# Mutating a minibinder against a cupin domain

The starting design is a 68-residue helical minibinder, modelled with its N-terminus, helix 1 and helix 3 resting mostly on loops of the target, a cupin domain-containing protein from Actinomycetota. All structures and changes in binding described here are computed, and none has been measured.

Target sequence: MKMFVRRHFLIATFVLVSIAGCANESSTAPAVSSQNLLDKVDYTILGDKFSYPATDSPQITSAVITIPAGKETGWHLHEAPLYAYILEGVLEVTYKKVDGTEITNTYNSGEAIMEALQIEHNGKNNTKSDVKILVVSIGSPDLQNTVKLP

Starting binder sequence: SYERTKAYVREKLDRVQARLKDLGVPGVDETLDAARELVEGLGPDELYDFNMALTPWFGEVVVAAEHQ

Modelled complex:
């Protein structure tokens, strides 16, 4: 009775309320919501396809990186897929592809990316406030999460 | 860059060769010499793909630290 009567009353109440005042009802109750940052992505930010490491021994590593105003990460690459989410600030990243192409992208607070894989890059904070980045390396024992370059 | 990527690949090949020789694997020098010759002739896209394929194998052979 309660489930059927409750659904029946809700349907009847909804129809009556919807006819008379639908717009007013929608403004009063917060609900669980979601907004995709990435959705079924299998390519890096540079368009290269990637795969999960083929391992029975997964090694997830996660950190918050802080880049102070005017500082930079230094040139590096990743052997493991890396998810990055910009928690705070504006990050400028320059990539040097193998063919010599240089690409510079800007990532704002609230953006998520799958970082370039096996491609050298350098992150710079050209702003006057901190940049904070949540990183997640999807690793395995046989992959180096980050390889610093001279 | 192309030159830095080649250097990175050459270093991996050198370390694989050293490791396989330590393990007593026969024919390592001939095999790695052929691989180096191949790498020197690769264009940028092929070099990228070669490095992507090489990296897990390099890790298995050289970086398998839990067996050492």
């Amino acid at each position: 009775m309660k489930m059927f009567v409750r659904r029946h009353f809700l349907i009847a109440t909804f129809v009556l309320v919807s006819i008379a005042g639908c717009a007013n009802e929608s403004s009063t109750a917060p609900a669980v919501s979601s907004q995709n940052l990435l959705d079924k992505v299998d390519y890096t930010i540079l368009g290269d396809k990637f795969s999960y490491p083929a391992t029975d021994s997964p090694q997830i590593t996660s950190a918050v990186i802080t880049i102070p105003a005017g500082k930079e990460t230094g040139w590096h690459l990743h052997e493991a897929p890396l998810y990055a989410y910009i928690l705070e600030g504006v990050l400028e990243v320059t990539y040097k592809k193998v063919d010599g192409t240089e690409i510079t992208n800007t990532y704002n607070s609230g953006e998520a990316i799958m970082e370039a894989l096996q491609i050298e890059h350098n992150g710079k904070n050209n702003t006057k406030s901190d940049v904070k980045i949540l990183v997640v390396s999807i690793g395995s024992p046989d992959l180096q999460n980050t390889v610093k370059l001279p | 860059s192309y030159e830095r990527t080649k250097a990175y690949v050459r270093e991996k090949l050198d370390r694989v060769q050293a490791r396989l020789k330590d393990l007593g694997v026969p024919g390592v020098d001939e095999t790695l010499d052929a691989a180096r010759e191949l790498v020197e002739g690769l264009g940028p896209d092929e070099l990228y793909d070669f490095n992507m394929a090489l990296t897990p194998w390099f890790g298995e052979v050289v970086v398998a630290a839990e067996h050492q």

Each design mutates the parent sequence, meaning the best binder so far, and is compared with it.

## Design 1

Q: Binder M52, in helix 3, lies against target L117 and Q118. What does M52I do?

A: Predicted binding is essentially unchanged, and the parent sequence stays. Isoleucine touches the same residues, suggesting that either hydrophobic side chain can cover this patch.

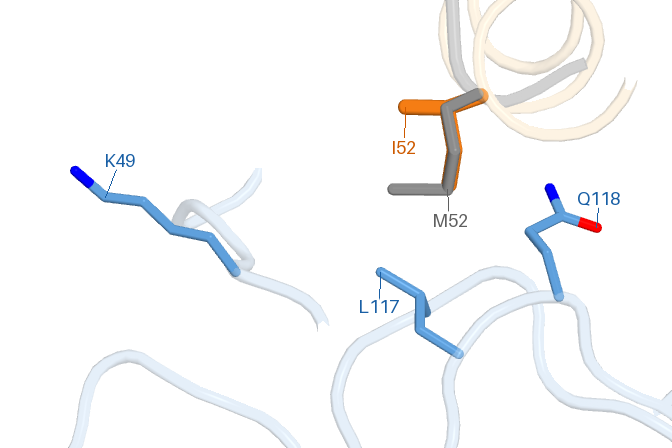
M52I near target K49, L117 and Q118, with the old side chain gray, the new one orange and target residues blue. Only one of the repeated predictions is pictured each time, with dashes for its possible hydrogen bonds; some don't hold up in repeat predictions, and the text doesn't count them.

## Design 2

Q: Binder P44, in helix 3, rests on target V98 and D99. How does P44M fare?

A: It is predicted to diminish binding and is dropped. The binder cannot be placed reliably, so its new contacts are unknown. Compact, rigid proline may fit here better than long, flexible methionine.

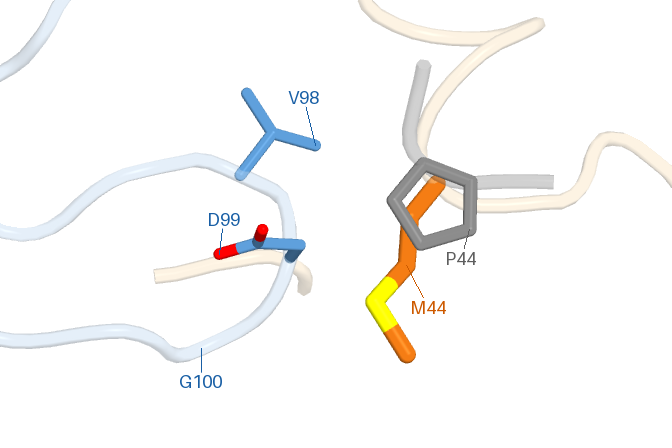
P44M beside target V98, D99 and G100.

## Design 3

Q: In binder helix 3, T55 touches target E79 and hydrogen-bonds to target Q118, while G59 grazes target D142. What follows from T55N/G59N?

A: The pair is strongly disfavored by the calculation, and its placement is uncertain. Asparagine might lose the packing of threonine's methyl group or crowd position 59, but the effects cannot be separated.

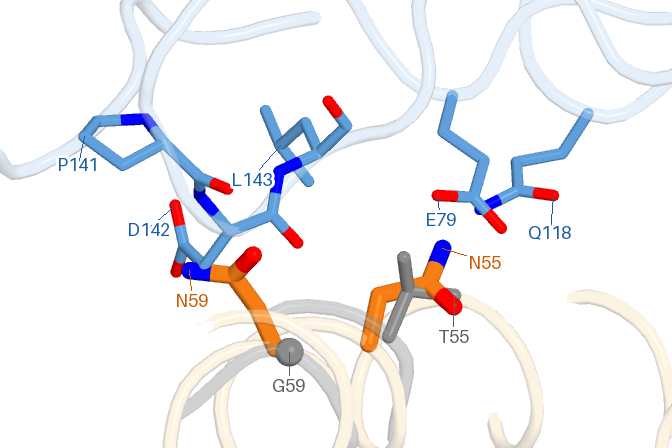
T55N/G59N overlaid on the parent's pose, near target E79, Q118 and D142.

## Design 4

Q: What if P44Q puts a polar amide where the binder's proline meets target V98 and D99?

A: Predicted binding is greatly reduced, with no dependable pose. Since methionine also loses ground, proline's shape probably matters, and polarity beside the target's valine may add a further cost.

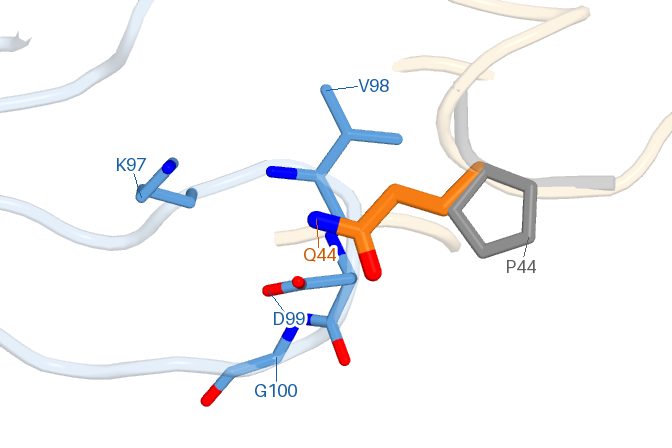
P44Q overlaid on the parent's pose, near target K97, V98 and D99.

## Design 5

Q: In binder helix 3, L47 touches target V98. Its neighbor Y48 nestles among target D48, V98, Q118 and I119 and hydrogen-bonds to the target's L117 backbone. What does L47I/Y48N do?

A: It is expected to reduce affinity sharply, and no clear binding arrangement emerges. Losing the broad aromatic ring is a plausible cause, though isoleucine may contribute.

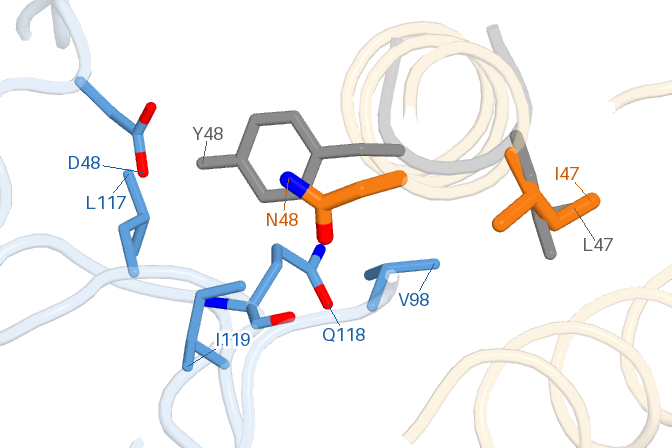
L47I/Y48N overlaid on the parent's pose, near target D48, V98, Q118 and I119.

## Design 6

Q: Binder R4, in helix 1, leans on target E120 and forms a salt bridge with it. How does R4L fare?

A: The mutation is predicted to be highly deleterious. No trustworthy pose results, but leucine cannot pair with a carboxylate, so the missing charge is a likely reason.

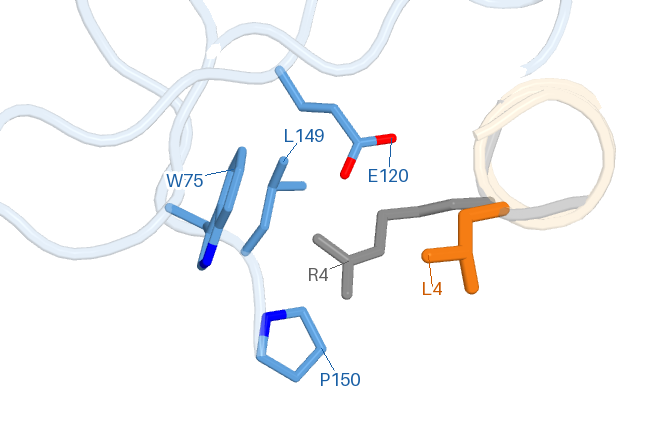
R4L overlaid on the parent's pose, near target W75, E120 and L149.

## Design 7

Q: Binder E60, in helix 3, only brushes target D142. What comes of shortening it with E60D?

A: The change is predicted to be neutral and is not kept. Aspartate sits near the similarly negative target D142, while binder R4 gains a hydrogen bond to the backbone of target P150. These effects may be small or may cancel.

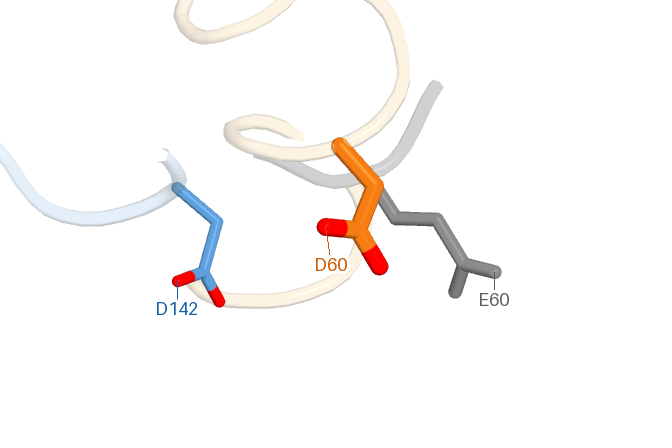
E60D beside target D142.

## Design 8

Q: Binder R4 pairs with target E120, and binder G59 just reaches target D142. What does R4V/G59Y do?

A: Predicted binding is reduced, and the docking is unresolved. Valine, like leucine, cannot form the salt bridge, which may explain the decline. The tyrosine's own effect is unknown.

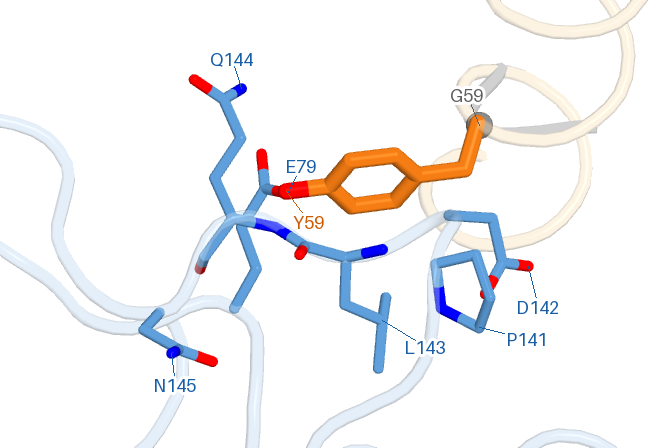
G59Y overlaid on the parent's pose, near target E79, D142 and L143.

## Design 9

Q: The ring of binder Y48 contacts target D48, V98, Q118 and I119. What happens with Y48L?

A: The calculation disfavors it and settles on no firm pose. Hydrophobicity alone seems insufficient, as leucine lacks both the flat ring and a hydroxyl to offer the backbone of target L117.

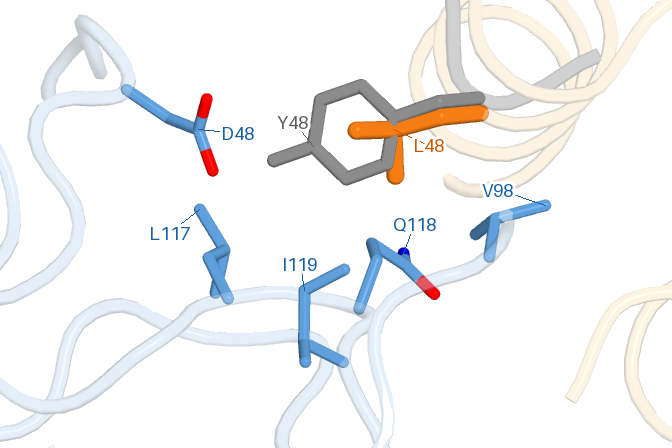
Y48L among target D48, V98, L117, Q118 and I119.

## Design 10

Q: Binder D22, in helix 1, has no lasting contact with the target. How does D22E fare?

A: Predicted binding is about the same, so D22 stays. Glutamate also makes no consistent contact and preserves the charge, which probably explains the tolerance.

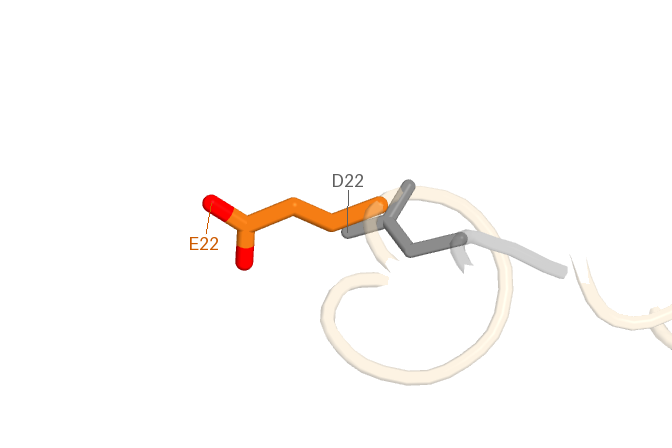
D22E, with no target residue close enough to draw.

## Design 11

Q: Binder D14, also in helix 1, lacks a steady partner on the target. What does removing its charge with D14A do?

A: It is predicted to be neutral and is not adopted. Alanine finds no partner either, so this charge appears to matter little to the interface.

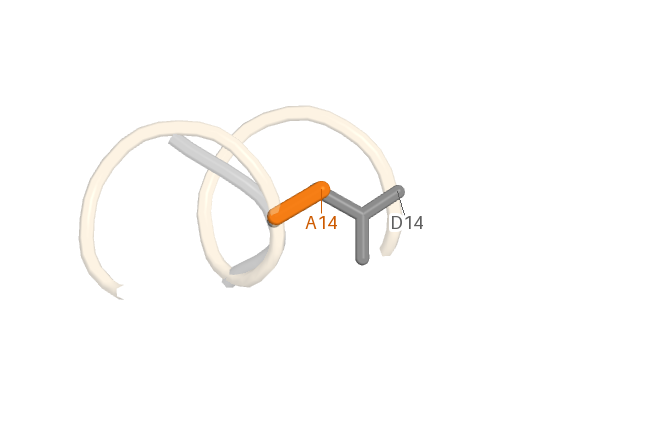
D14A, with no target residue within drawing range.

## Design 12

Q: Binder P44 touches target V98 and D99, and binder Y48 spans target D48, V98, Q118 and I119. What follows from P44L/Y48R?

A: The pair is expected to reduce affinity, and its contacts cannot be assigned. Arginine could in principle pair with target D48, but any such gain apparently fails to offset replacing both rings.

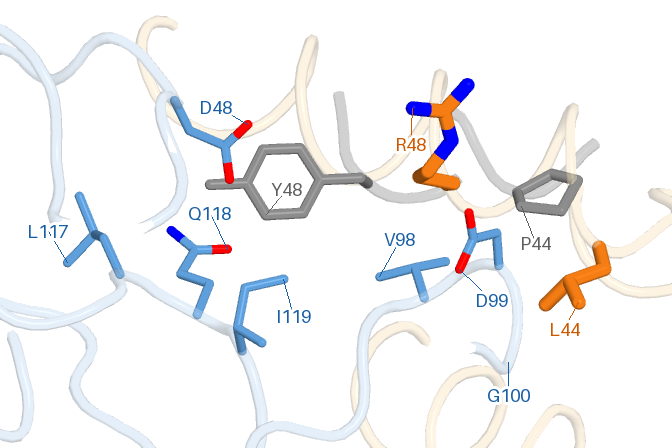
P44L/Y48R near target D48, V98, D99 and Q118.

## Design 13

Q: What if R4I puts a branched hydrophobic residue in place of the binder arginine that pairs with target E120?

A: It is predicted to diminish binding greatly, leaving the binder's position in doubt. Together with R4L, this suggests that the site needs arginine's charge or reach more than nonpolar bulk.

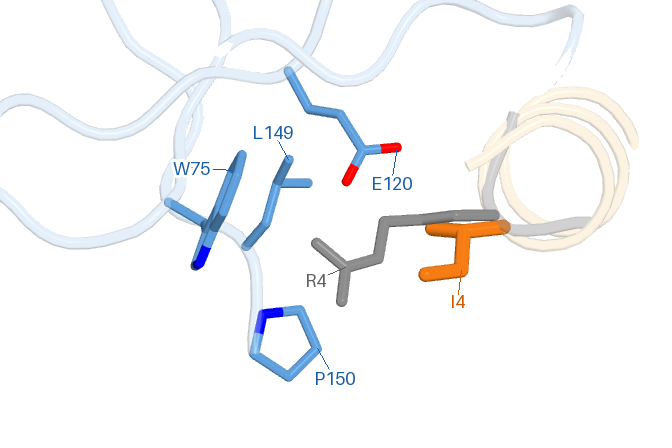
R4I overlaid on the parent's pose, near target W75, E120 and P150.

## Design 14

Q: In binder helix 3, G59 skims target D142 and H67 has no regular target contact. What does G59A/H67N do?

A: It is predicted to boost binding greatly and becomes the parent sequence. A59 rests on target A54, and N67 hydrogen-bonds to target D56. Binder Y8 gains contacts with target E79 and Q118. Meanwhile, binder S1 loses its backbone bonds to target K96 and K97, binder K12 loses its salt bridge to target E79, and binder R4 nears the positive target K96.

Engaging another target loop probably outweighs these costs, and alanine may steady the helix better than glycine. Neither mutation can be credited alone.

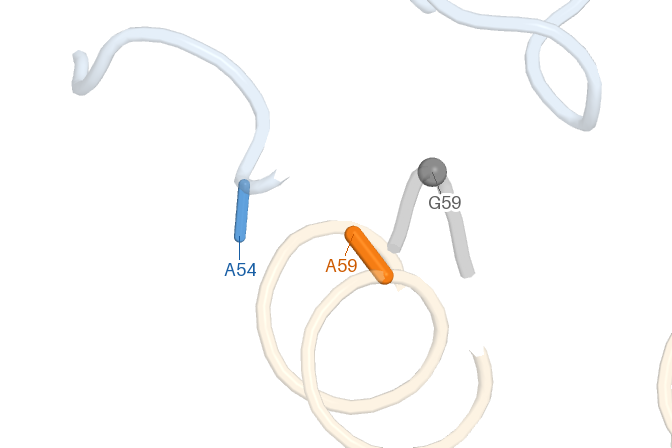
G59A beside target A54, with the old binder overlaid on the new pose.

## Design 15

Q: Binder Y2 in helix 1 and L47 in helix 3 both touch target V98, with Y2 also bonding to it backbone to backbone. How does Y2R/L47A fare?

A: Predicted binding is sharply reduced, and no convincing complex emerges. Both mutations could strip hydrophobic cover from the target's valine, though their shares are unknown.

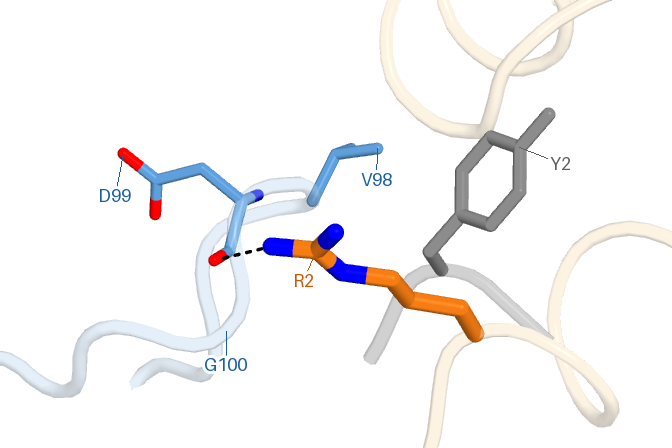
Y2R near target V98, D99 and G100.

## Design 16

Q: In binder helix 3, N51 touches and hydrogen-bonds to target Q118, while V63 lies on target A54 and T55. What comes of N51Y/V63Y?

A: The pair is strongly disfavored by the calculation. Y51 contacts target L77 and Q118, with a backbone-mediated hydrogen bond to the latter, and Y63 extends to target D56. Binder K12 regains its salt bridge to target E79, but binder Y8 and K12 lose hydrogen bonds to target Q118. The added bulk may disturb that polar network.

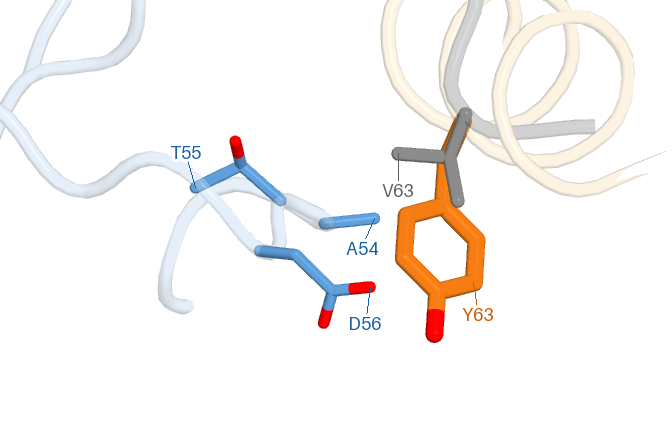
V63Y against target A54, T55 and D56.

## Design 17

Q: In binder helix 1, R15 forms a salt bridge with target E79, touches target Q144 and hydrogen-bonds to the backbone of target D142. Binder R19 makes a salt bridge with that same aspartate. What does R15K/R19E do?

A: It is predicted to be highly deleterious. K15 scarcely reaches target Q144, and E19 puts negative charge beside target D142. Lost salt bridges and new repulsion probably outweigh the hydrogen bonds that binder S1 and Y48 gain to the target backbone.

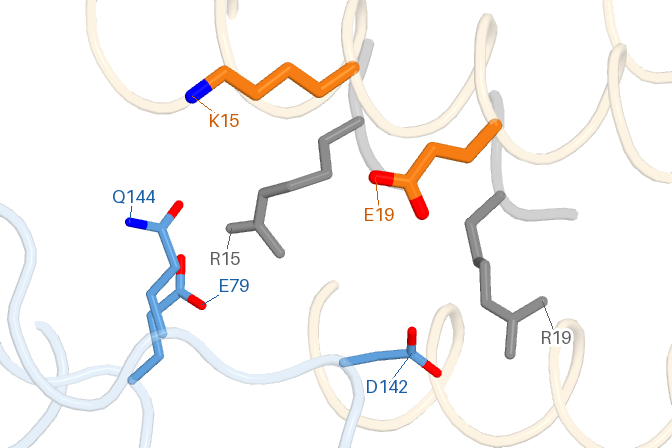
R15K/R19E near target E79, D142 and Q144.

## Design 18

Q: Binder T5, in helix 1, sits against target V98. What happens with T5Y?

A: It is expected to enhance affinity and joins the parent sequence. Y5 keeps the contact with target V98, reaches target Q118 and L149, and hydrogen-bonds to the Q118 backbone. Elsewhere, binder T55 and A59 settle onto target P53, while some packing is lost, including that of binder Y2 on target V98. The ring likely fills space that threonine leaves open.

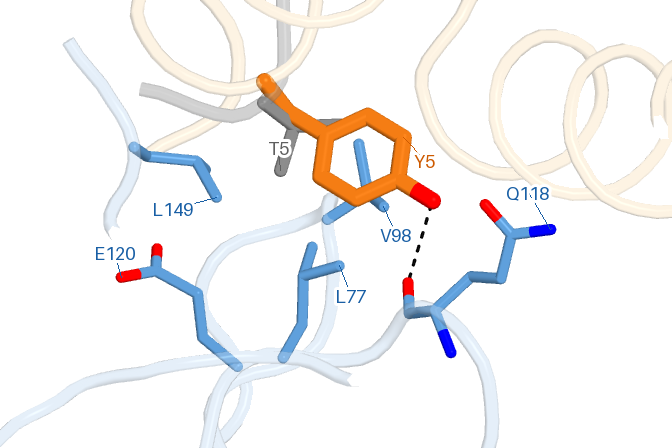
T5Y among target L77, V98, Q118, E120 and L149.

## Design 19

Q: Binder Y8, in helix 1, covers target L77, V147 and L149 and hydrogen-bonds to target E79. Binder Y48, besides its packing, now hydrogen-bonds to target D48 and the L117 backbone. How does Y8I/Y48F fare?

A: Predicted binding is reduced, so both tyrosines stay. I8 touches only target L77 and L149, and F48 keeps its packing without the hydrogen bonds. The missing hydroxyls or the smaller residue at position 8 could be responsible.

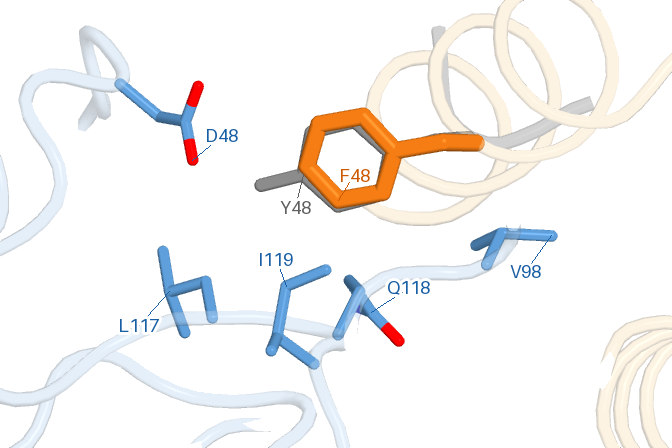
Y48F among target D48, V98, L117, Q118 and I119.

## What this target wants from a binder

The best sequence is design 18, carrying T5Y/G59A/H67N, and its predicted binding is greatly improved over the start.

Final binder sequence: SYERYKAYVREKLDRVQARLKDLGVPGVDETLDAARELVEGLGPDELYDFNMALTPWFAEVVVAAENQ

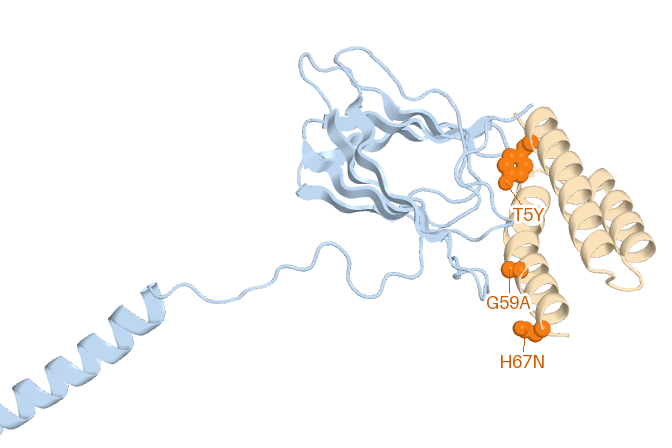
The final complex, with the target pale blue, the binder pale orange and the T5Y/G59A/H67N side chains as orange spheres.

The predictions favor arginines along binder helix 1, where R4, R15 and R19 meet target E120, E79 and D142, respectively. They also favor tyrosines at binder positions 5, 8 and 48. These rings cover nonpolar target residues such as L77, V98, I119 and L149, while their hydroxyls can supply hydrogen bonds.

In binder helix 3, the favored pattern is proline at 44, methionine or isoleucine at 52, and the compact polar N51 and T55 facing target Q118. Binder A59 and N67, favored as a pair, extend the interface along the target loop from P53 to D56.

The calculations argue against aliphatic residues at binder position 4 and against replacing binder P44 or Y48. With less certainty, because the mutations come in pairs, they also discourage uncovering target V98, crowding target Q118 from binder position 51, and placing an acid at binder position 19.